Student: The target is a putative auto-transporter adhesin head GIN domain-containing protein from Sphingomonadaceae: MRSLLIALSALPLIACNGDATVGSKSGTVIEAQGSGNARTYSARDFARIELRGADDIEVSTGGDFSVRAEGDAEILDKLEIRIDGDRLIVGRKDRSGWNWGSDDDGDVRILVSMPAIRSGTLAGSGDLTINRTQGDFDGELAGSGDMTVGILQGGRGAFSLAGSGTIAASGQIDRIDLSIAGSGNFDAPGLNAGAADINIAGSGDVRALVNGDASVSILGSGDVDLGANARCKVSKMGSGEVRCGNVS

The starting nanobody is: EVQLVESGGGLVQPGGSLRLSCAASGFTSSIRIVGWFRQAPGQEREFVALILMISGNTDYSDSAKGRFTISRDNAKNTVYLQMNSLKPEDTGVYFCAALISRKGLPPTTPALYWGQGTQVTVSS

A model of the two together, with the target as the first chain:
């Protein structure tokens, strides 16, 4: 809900209350095909996935483009998939007014196949699952959902977590750049990186294996464990614990 | 809480085959990815194969492609790794791992679980 400071302009666009019109939807809506408990979407040439809300996405990289959704037909009819540049955006159609009796939100699952993924963005409480990346990857989580990457492979992993959700990953990459605002966790004890830059504002925890230099900044109570081979430079204000092989 | 128990390791000659099993218990409906990793002495754990639990889609490391097959039996909550044409380079401890969705679980629930590992030795 926006502040009722309201009406910065002389014209009465007051009826322009901000449902999803703040950050208004861009790109082209992809029409669903199919009926019953499945839909398909003719979307291609994307390299970025954005999940908005409580539904789930499973991404399989290394193959051709394919987008399909499965679930209860009534809920599938509420699903909206858009392409904006190279970004596939998965969310729900706008709703206005009060909703009776249909607030029982079952989740639907969106199954995405694509050659390679450069970024995952999760805004909400859904799950975004990715089998494997190659090269640089950007992960952004805003909310309470879970972002899971089976294998990060090569390049730079850049992660931003705002809220209480979890980013989990395994694999081997050159460096981790991580920012946490809130109580969410970066839970990656199977991830090996050559270097890290980690910034935490809040109580969120970080677990990874760093085999090189790491810079760790904590404002709050978050814990960081980078394993016995990390050489850490630590700046903290608060009660958080930092575990590394060497701390300076 | 998820528990993973591997079995099926052993000693085998080059060119031989082994089938590894990973039996899962606990929050098995929350599992999103199951993977196999291996670790030779003095080395980091290395990805071998994974299966996406919603679609059943599989993915393999370059060293595993064409020789190893990951599969699942959902009724038994078990994931398998069939290893054929084994080479001495495949020697190591093989670990099963599960990545879960924590949706609807306590916020302190770990997202990643490992089994104890099973030894595979390929020697001439």
């Amino acid at each position: 809900m926006r502040s009722l400071l309201i009406a910065l302009s002389a014209l009465p666009l007051i009826a322009c209350n901000g449902d999803a019109t703040v950050g208004s939807k861009s790109g082209t809506v992809i029409e669903a095909q199919g009926s019953g408990n499945a839909r398909t979407y003719s979307a291609r040439d994307f390299a970025r996935i954005e999940l908005r809300g409580a539904d789930d996405i499973e991404v399989s990289t290394g193959g051709d483009f394919s987008v399909r959704a499965e679930g209860d037909a009534e809920i599938l009819d509420k699903l909206e998939i858009r392409i904006d540049g190279d970004r596939l955006i998965v969310g729900r159609k706008d709703r206005s007014g009060w909703n009776w009796g249909s607030d029982d939100d079952g989740d639907v699952r969106i199954l995405v196949s694509m050659p390679a993924i450069r970024s995952g963005t999760l805004a909400g409480s859904g799950d975004l699952t990715i089998n494997r990346t190659q090269g640089d990857f950007d992960g952004e989580l805003a909310g309470s959902g879970d972002m899971t990457v089976g294998i990060l492979q090569g390049g730079r992993g850049a992660f931003s977590l705002a809220g209480s959700g979890t980013i989990a990953a395994s694999g081997q990459i050159d460096r981790i750049d991580l920012s946490i605002a809130g109580s969410g966790n970066f839970d990656a004890p199977g991830l090996n990186a050559g270097a890290a830059d980690i910034n935490i504002a809040g109580s969120g925890d970080v677990r990874a294996l760093v085999n090189g230099d790491a810079s760790v900044s904590i404002l709050g109570s978050g814990d960081v464990d980078l394993g016995a081979n990390a050489r850490c430079k630590v700046s903290k204000m608060g009660s958080g614990e930092v575990r590394c092989g060497n701390v300076s | 809480e998820v528990q993973l128990v591997e079995s099926g390791g052993g000693l085998v000659q080059p060119g031989g085959s082994l089938r590894l099993s990973c039996a899962a218990s606990g929050f098995t409906s929350s599992i999103r990815i199951v993977g196999w990793f291996r670790q030779a002495p003095g080395q980091e754990r290395e990805f071998v194969a994974l299966i996406l639990m919603i679609s059943g889609n599989t993915d393999y490391s370059d060293s595993a492609k064409g020789r190893f097959t990951i599969s699942r039996d959902n009724a038994k909550n078990t994931v398998y790794l069939q290893m054929n044409s084994l080479k001495p380079e495949d020697t190591g401890v093989y670990f099963c791992a599960a990545l879960i969705s924590r949706k609807g679980l306590p916020p302190t629930t770990p997202a990643l679980y490992w089994g104890q590992g099973t030894q595979v030795t390929v020697s001439s």

Every structure and outcome here is a computed prediction, with no binding measured.

Numbering each chain sequentially, do the binder replacements S55->K and S101->T improve affinity?

Tutor: No, predicted affinity is far poorer. In the starting design, S55 in CDR2 hydrogen-bonds to target E58, and S101 in CDR3 to target D127. With both replaced, the binder has no reliable placement, and either change could be responsible.

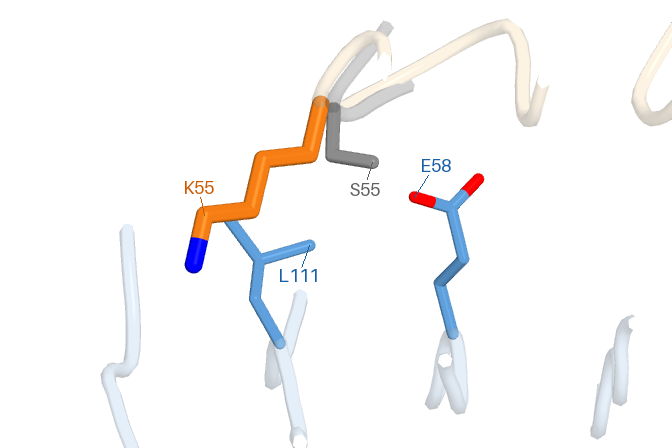
S55->K near target E58 and L111, with the old side chain gray, the new one orange and target residues blue. Here and below, any dashes link polar atoms that lie close in one sampled model; a bond that most other predictions lack is treated as absent in the text.

Student: What does S101->E alone do to the starting design's binding?

Tutor: Predicted binding becomes much weaker, with no convincing complex. A hydroxyl that bonds to target D127 gives way to a carboxylate, which that aspartate probably repels.

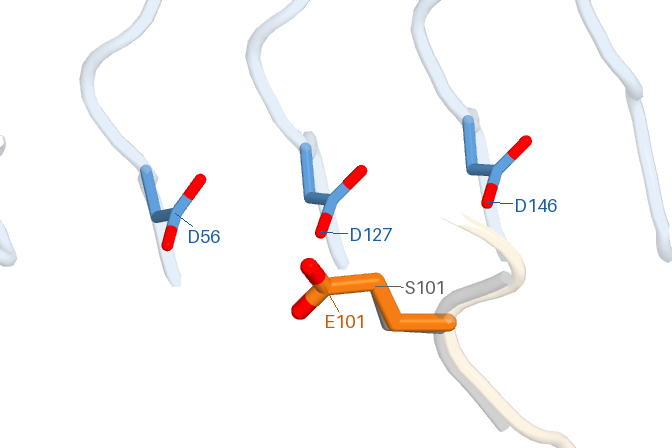
S101->E near target D56, D127 and D146.

Student: Will L52->Y let the binder engage more strongly?

Tutor: No, it is expected to engage far less strongly. L52 in CDR2 rests against target E58, S60 and N131. Tyrosine leaves the binding mode uncertain, perhaps because its ring is too bulky there.

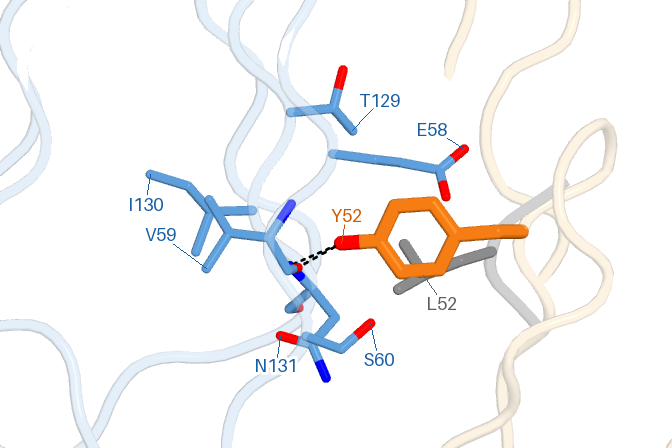
L52->Y near target E58, S60 and N131.

Student: Do S55->T and D59->I disrupt association?

Tutor: Yes, modelled association is badly disrupted, and no dependable arrangement emerges. D59 in CDR2 hydrogen-bonds to target N131 and forms a salt bridge with R132, which isoleucine's side chain cannot do. Threonine might also disturb the bonds to target E58, so the blame is unresolved.

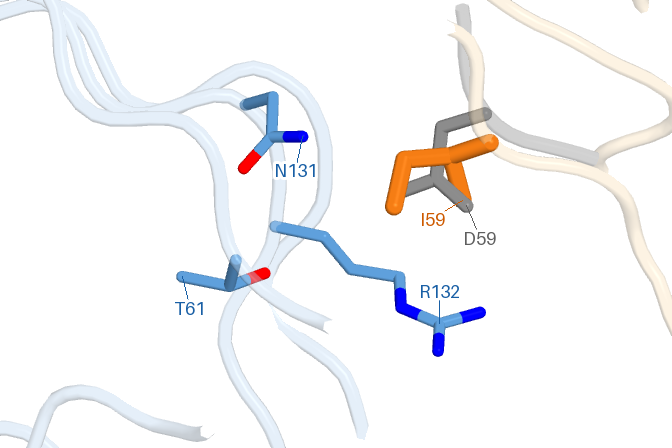
D59->I near target N131 and R132.

Student: Would R32->Y with L50->V count as affinity maturation?

Tutor: No, predicted affinity erodes sharply, leaving no trustworthy pose. Tyrosine cannot keep the salt bridge from R32 in CDR1 to target D127, and valine may fall short of target N131, which L50 in CDR2 touches. Either could matter.

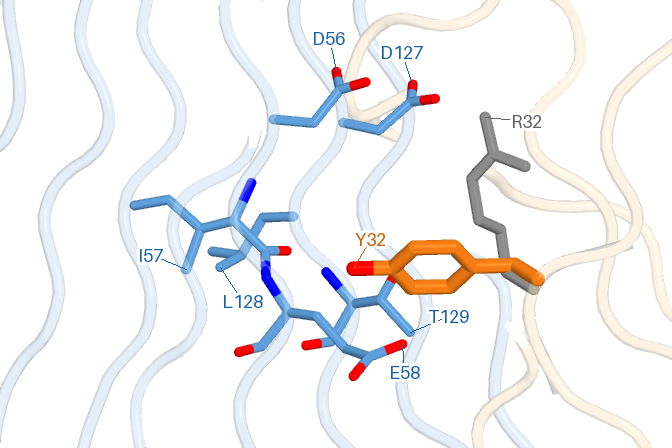
R32->Y, laid onto the earlier design's pose, near target D56, D127 and T129.

Student: Does L52->R give better affinity than the starting design has?

Tutor: No, computed affinity is much poorer, and the binder's position is uncertain. Although target E58 offers an opposite charge, long, charged arginine seems ill suited to the space leucine fills.

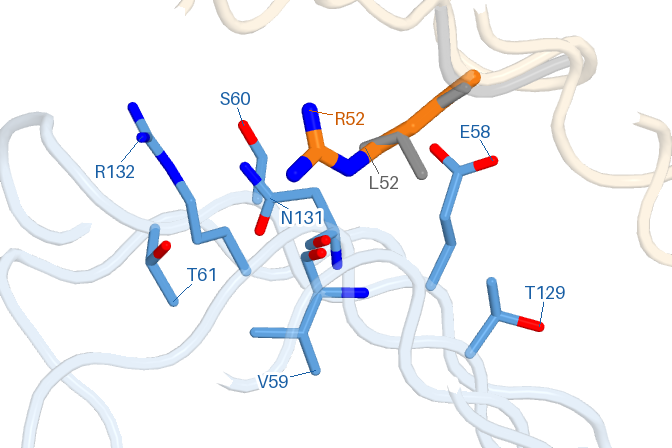
L52->R, laid onto the earlier design's pose, near target E58, S60 and N131.

Student: What consequence do I33->Q and G104->Y have?

Tutor: Predicted binding becomes stronger, making this the best design so far. In CDR1, Q33 keeps isoleucine's contact with target T129 and adds hydrogen bonds to T148 and the I130 backbone. In CDR3, Y104 hydrogen-bonds to target D107, where glycine has no lasting contact. Binder R102 also gains a salt bridge to target D146, and binder L99 meets target A168. The new polar contacts plausibly help, but neither replacement can be credited alone.

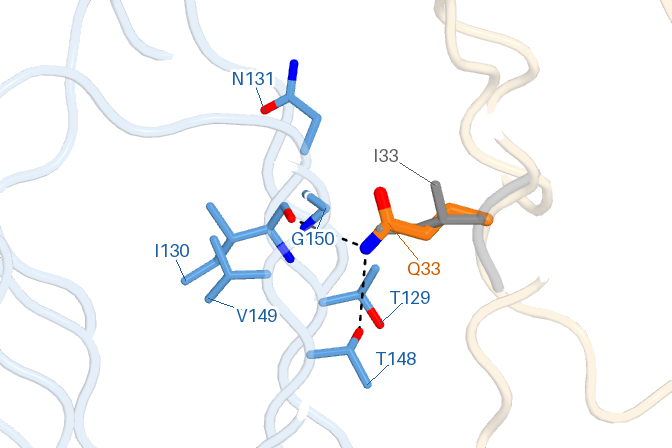
I33->Q near target T129, I130 and T148.

Student: Building on that, will I54->T and A111->G strengthen engagement?

Tutor: No, predicted engagement is about as strong, so neither is kept. In CDR2, T54 trades isoleucine's packing against target E58 for hydrogen bonds to E58 and R109, possibly an even exchange. G111 in CDR3 retains alanine's backbone bond to target D187.

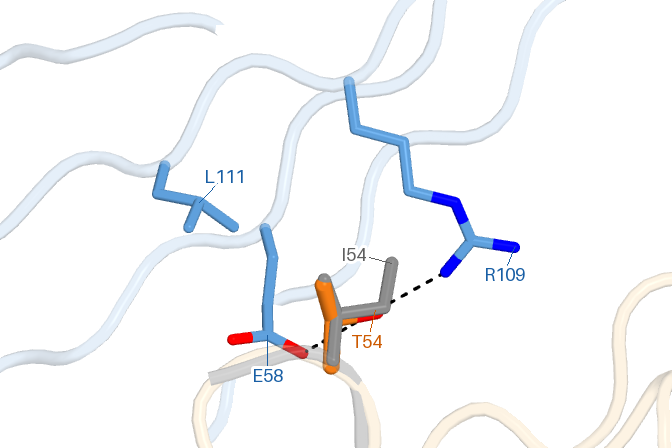
I54->T near target E58, R109 and L111.

Student: Do L52->M and S101->K disrupt association?

Tutor: Yes, severely, in the prediction. M52 touches target T129 instead of S60, while K101 gives up the hydrogen bond to target D127 for a salt bridge with D56. Binder R32 loses its bridge to target D127, and binder Q33 its bond to target T148. The longer side chains may unsettle their neighbours, though their effects cannot be separated.

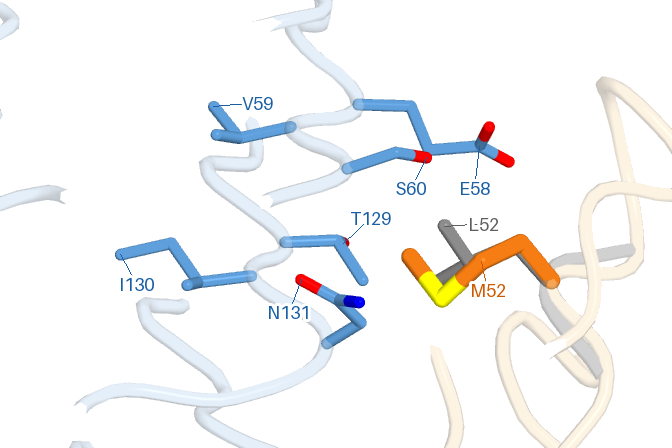
L52->M near target E58, S60, T129 and N131.

Student: Would L99->F be an affinity-maturing replacement?

Tutor: Yes, it matures predicted affinity and joins Q33 and Y104 in the best design so far. This CDR3 leucine touches target T148 and A168, and phenylalanine extends that to V149, G150 and A169. Its broad ring probably covers these small strand residues more fully. Binder F47 also gains contact with target R132.

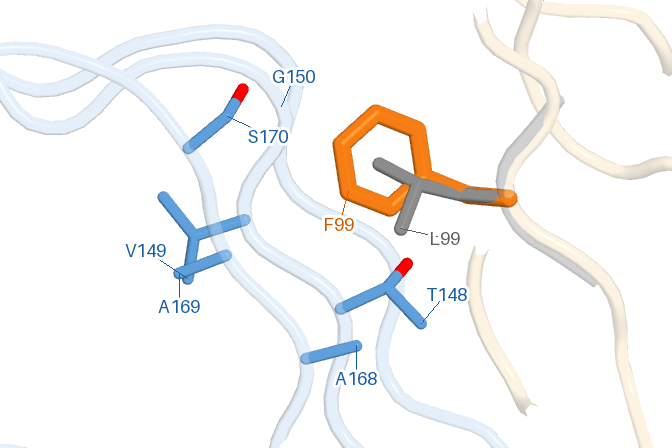
L99->F near target T148, G150 and A168.

Student: Does S55->D give better affinity than that design has?

Tutor: No, expected affinity is far poorer, with no well-defined complex. Serine hydrogen-bonds to target E58, whereas aspartate likely sets two negative charges side by side.

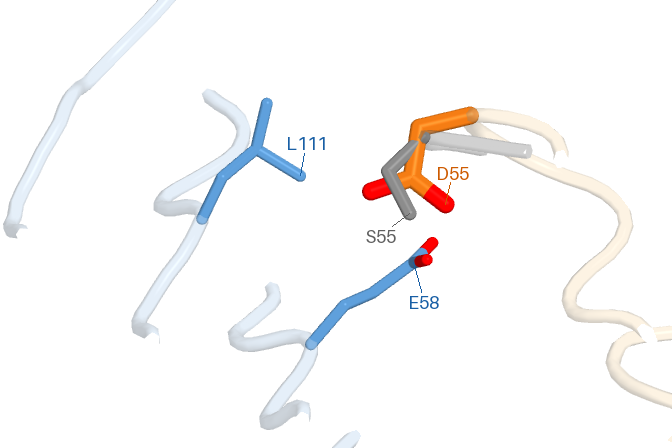
S55->D near target E58 and L111.

Student: How does L52->I affect binding?

Tutor: Modelled binding becomes much weaker. Isoleucine still touches target E58 and N131 but loses S60. Hydrogen bonds from binder Q33 to target T148 and from the binder's I54 backbone to target E58 also disappear. Isoleucine branches closer to the backbone, which suggests that leucine's shape matters beyond its hydrophobicity.

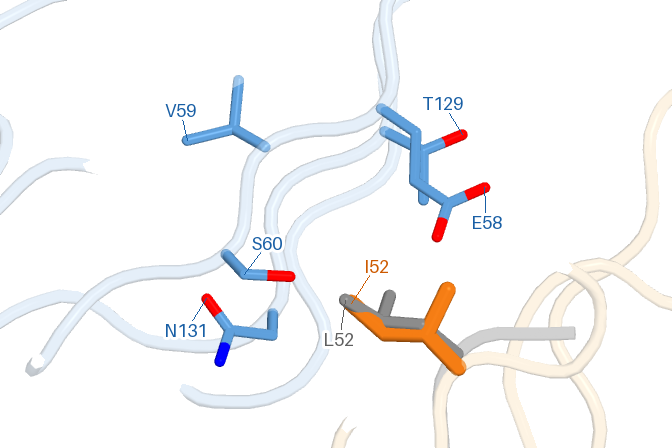
L52->I near target E58, S60 and N131.

Student: Will F99->M and L112->H make the binder engage more strongly?

Tutor: No, about as strongly by prediction, so F99 and L112 stay. Methionine reaches the same target residues as phenylalanine. H112 in CDR3 keeps leucine's contact with target P189 and adds hydrogen bonds to S170 and D187. The contacts do not explain why this brings no gain.

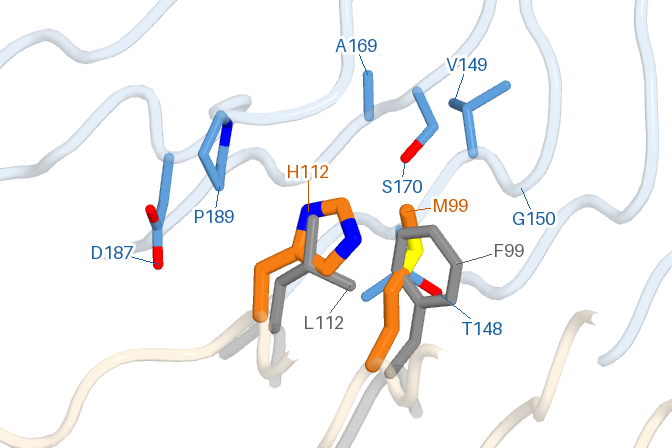
F99->M and L112->H near target T148, S170, D187 and P189.

Student: Does P110->R disrupt association?

Tutor: No, predicted association is promoted, and the replacement is kept. P110 in CDR3 only grazes target D187, while arginine forms a salt bridge with it. R110 also lies against target R207, but the bridge apparently outweighs any repulsion. Binder K103 and A111 gain contacts with target G126 and T166, respectively.

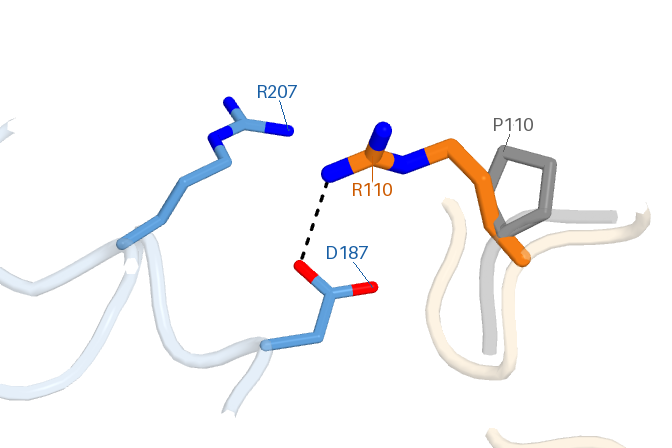
P110->R near target D187 and R207.

Student: Which design is best overall?

Tutor: The one carrying I33->Q, L99->F, G104->Y and P110->R, predicted to bind far better than the start: EVQLVESGGGLVQPGGSLRLSCAASGFTSSIRQVGWFRQAPGQEREFVALILMISGNTDYSDSAKGRFTISRDNAKNTVYLQMNSLKPEDTGVYFCAAFISRKYLPPTTRALYWGQGTQVTVSS

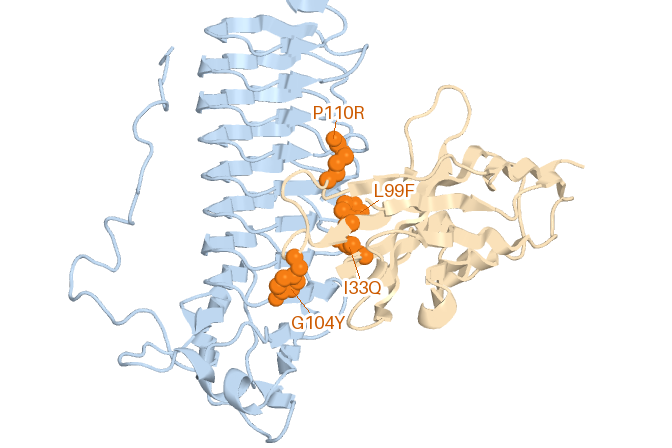
The final complex, with the target pale blue, the binder pale orange and the replaced side chains as orange spheres.

Student: What does this target want from a binder?

Tutor: The predictions favor hydrogen-bond donors and positive charges facing its acidic residues: binder S55 at target E58, S101 at D127, R102 at D146, K103 at D56 and D107, and R110 at D187. They also favor binder Q33 and Y104, judged only as a pair. For packing, they prefer leucine at binder position 52 and a large hydrophobic side chain at 99, phenylalanine or possibly methionine.

They argue against acids at binder positions 55 and 101, and against tyrosine, arginine or even isoleucine at 52. The other replacements at those positions, and those at R32, L50 and D59, fare badly in pairs, so keeping the original residues there is the cautious choice.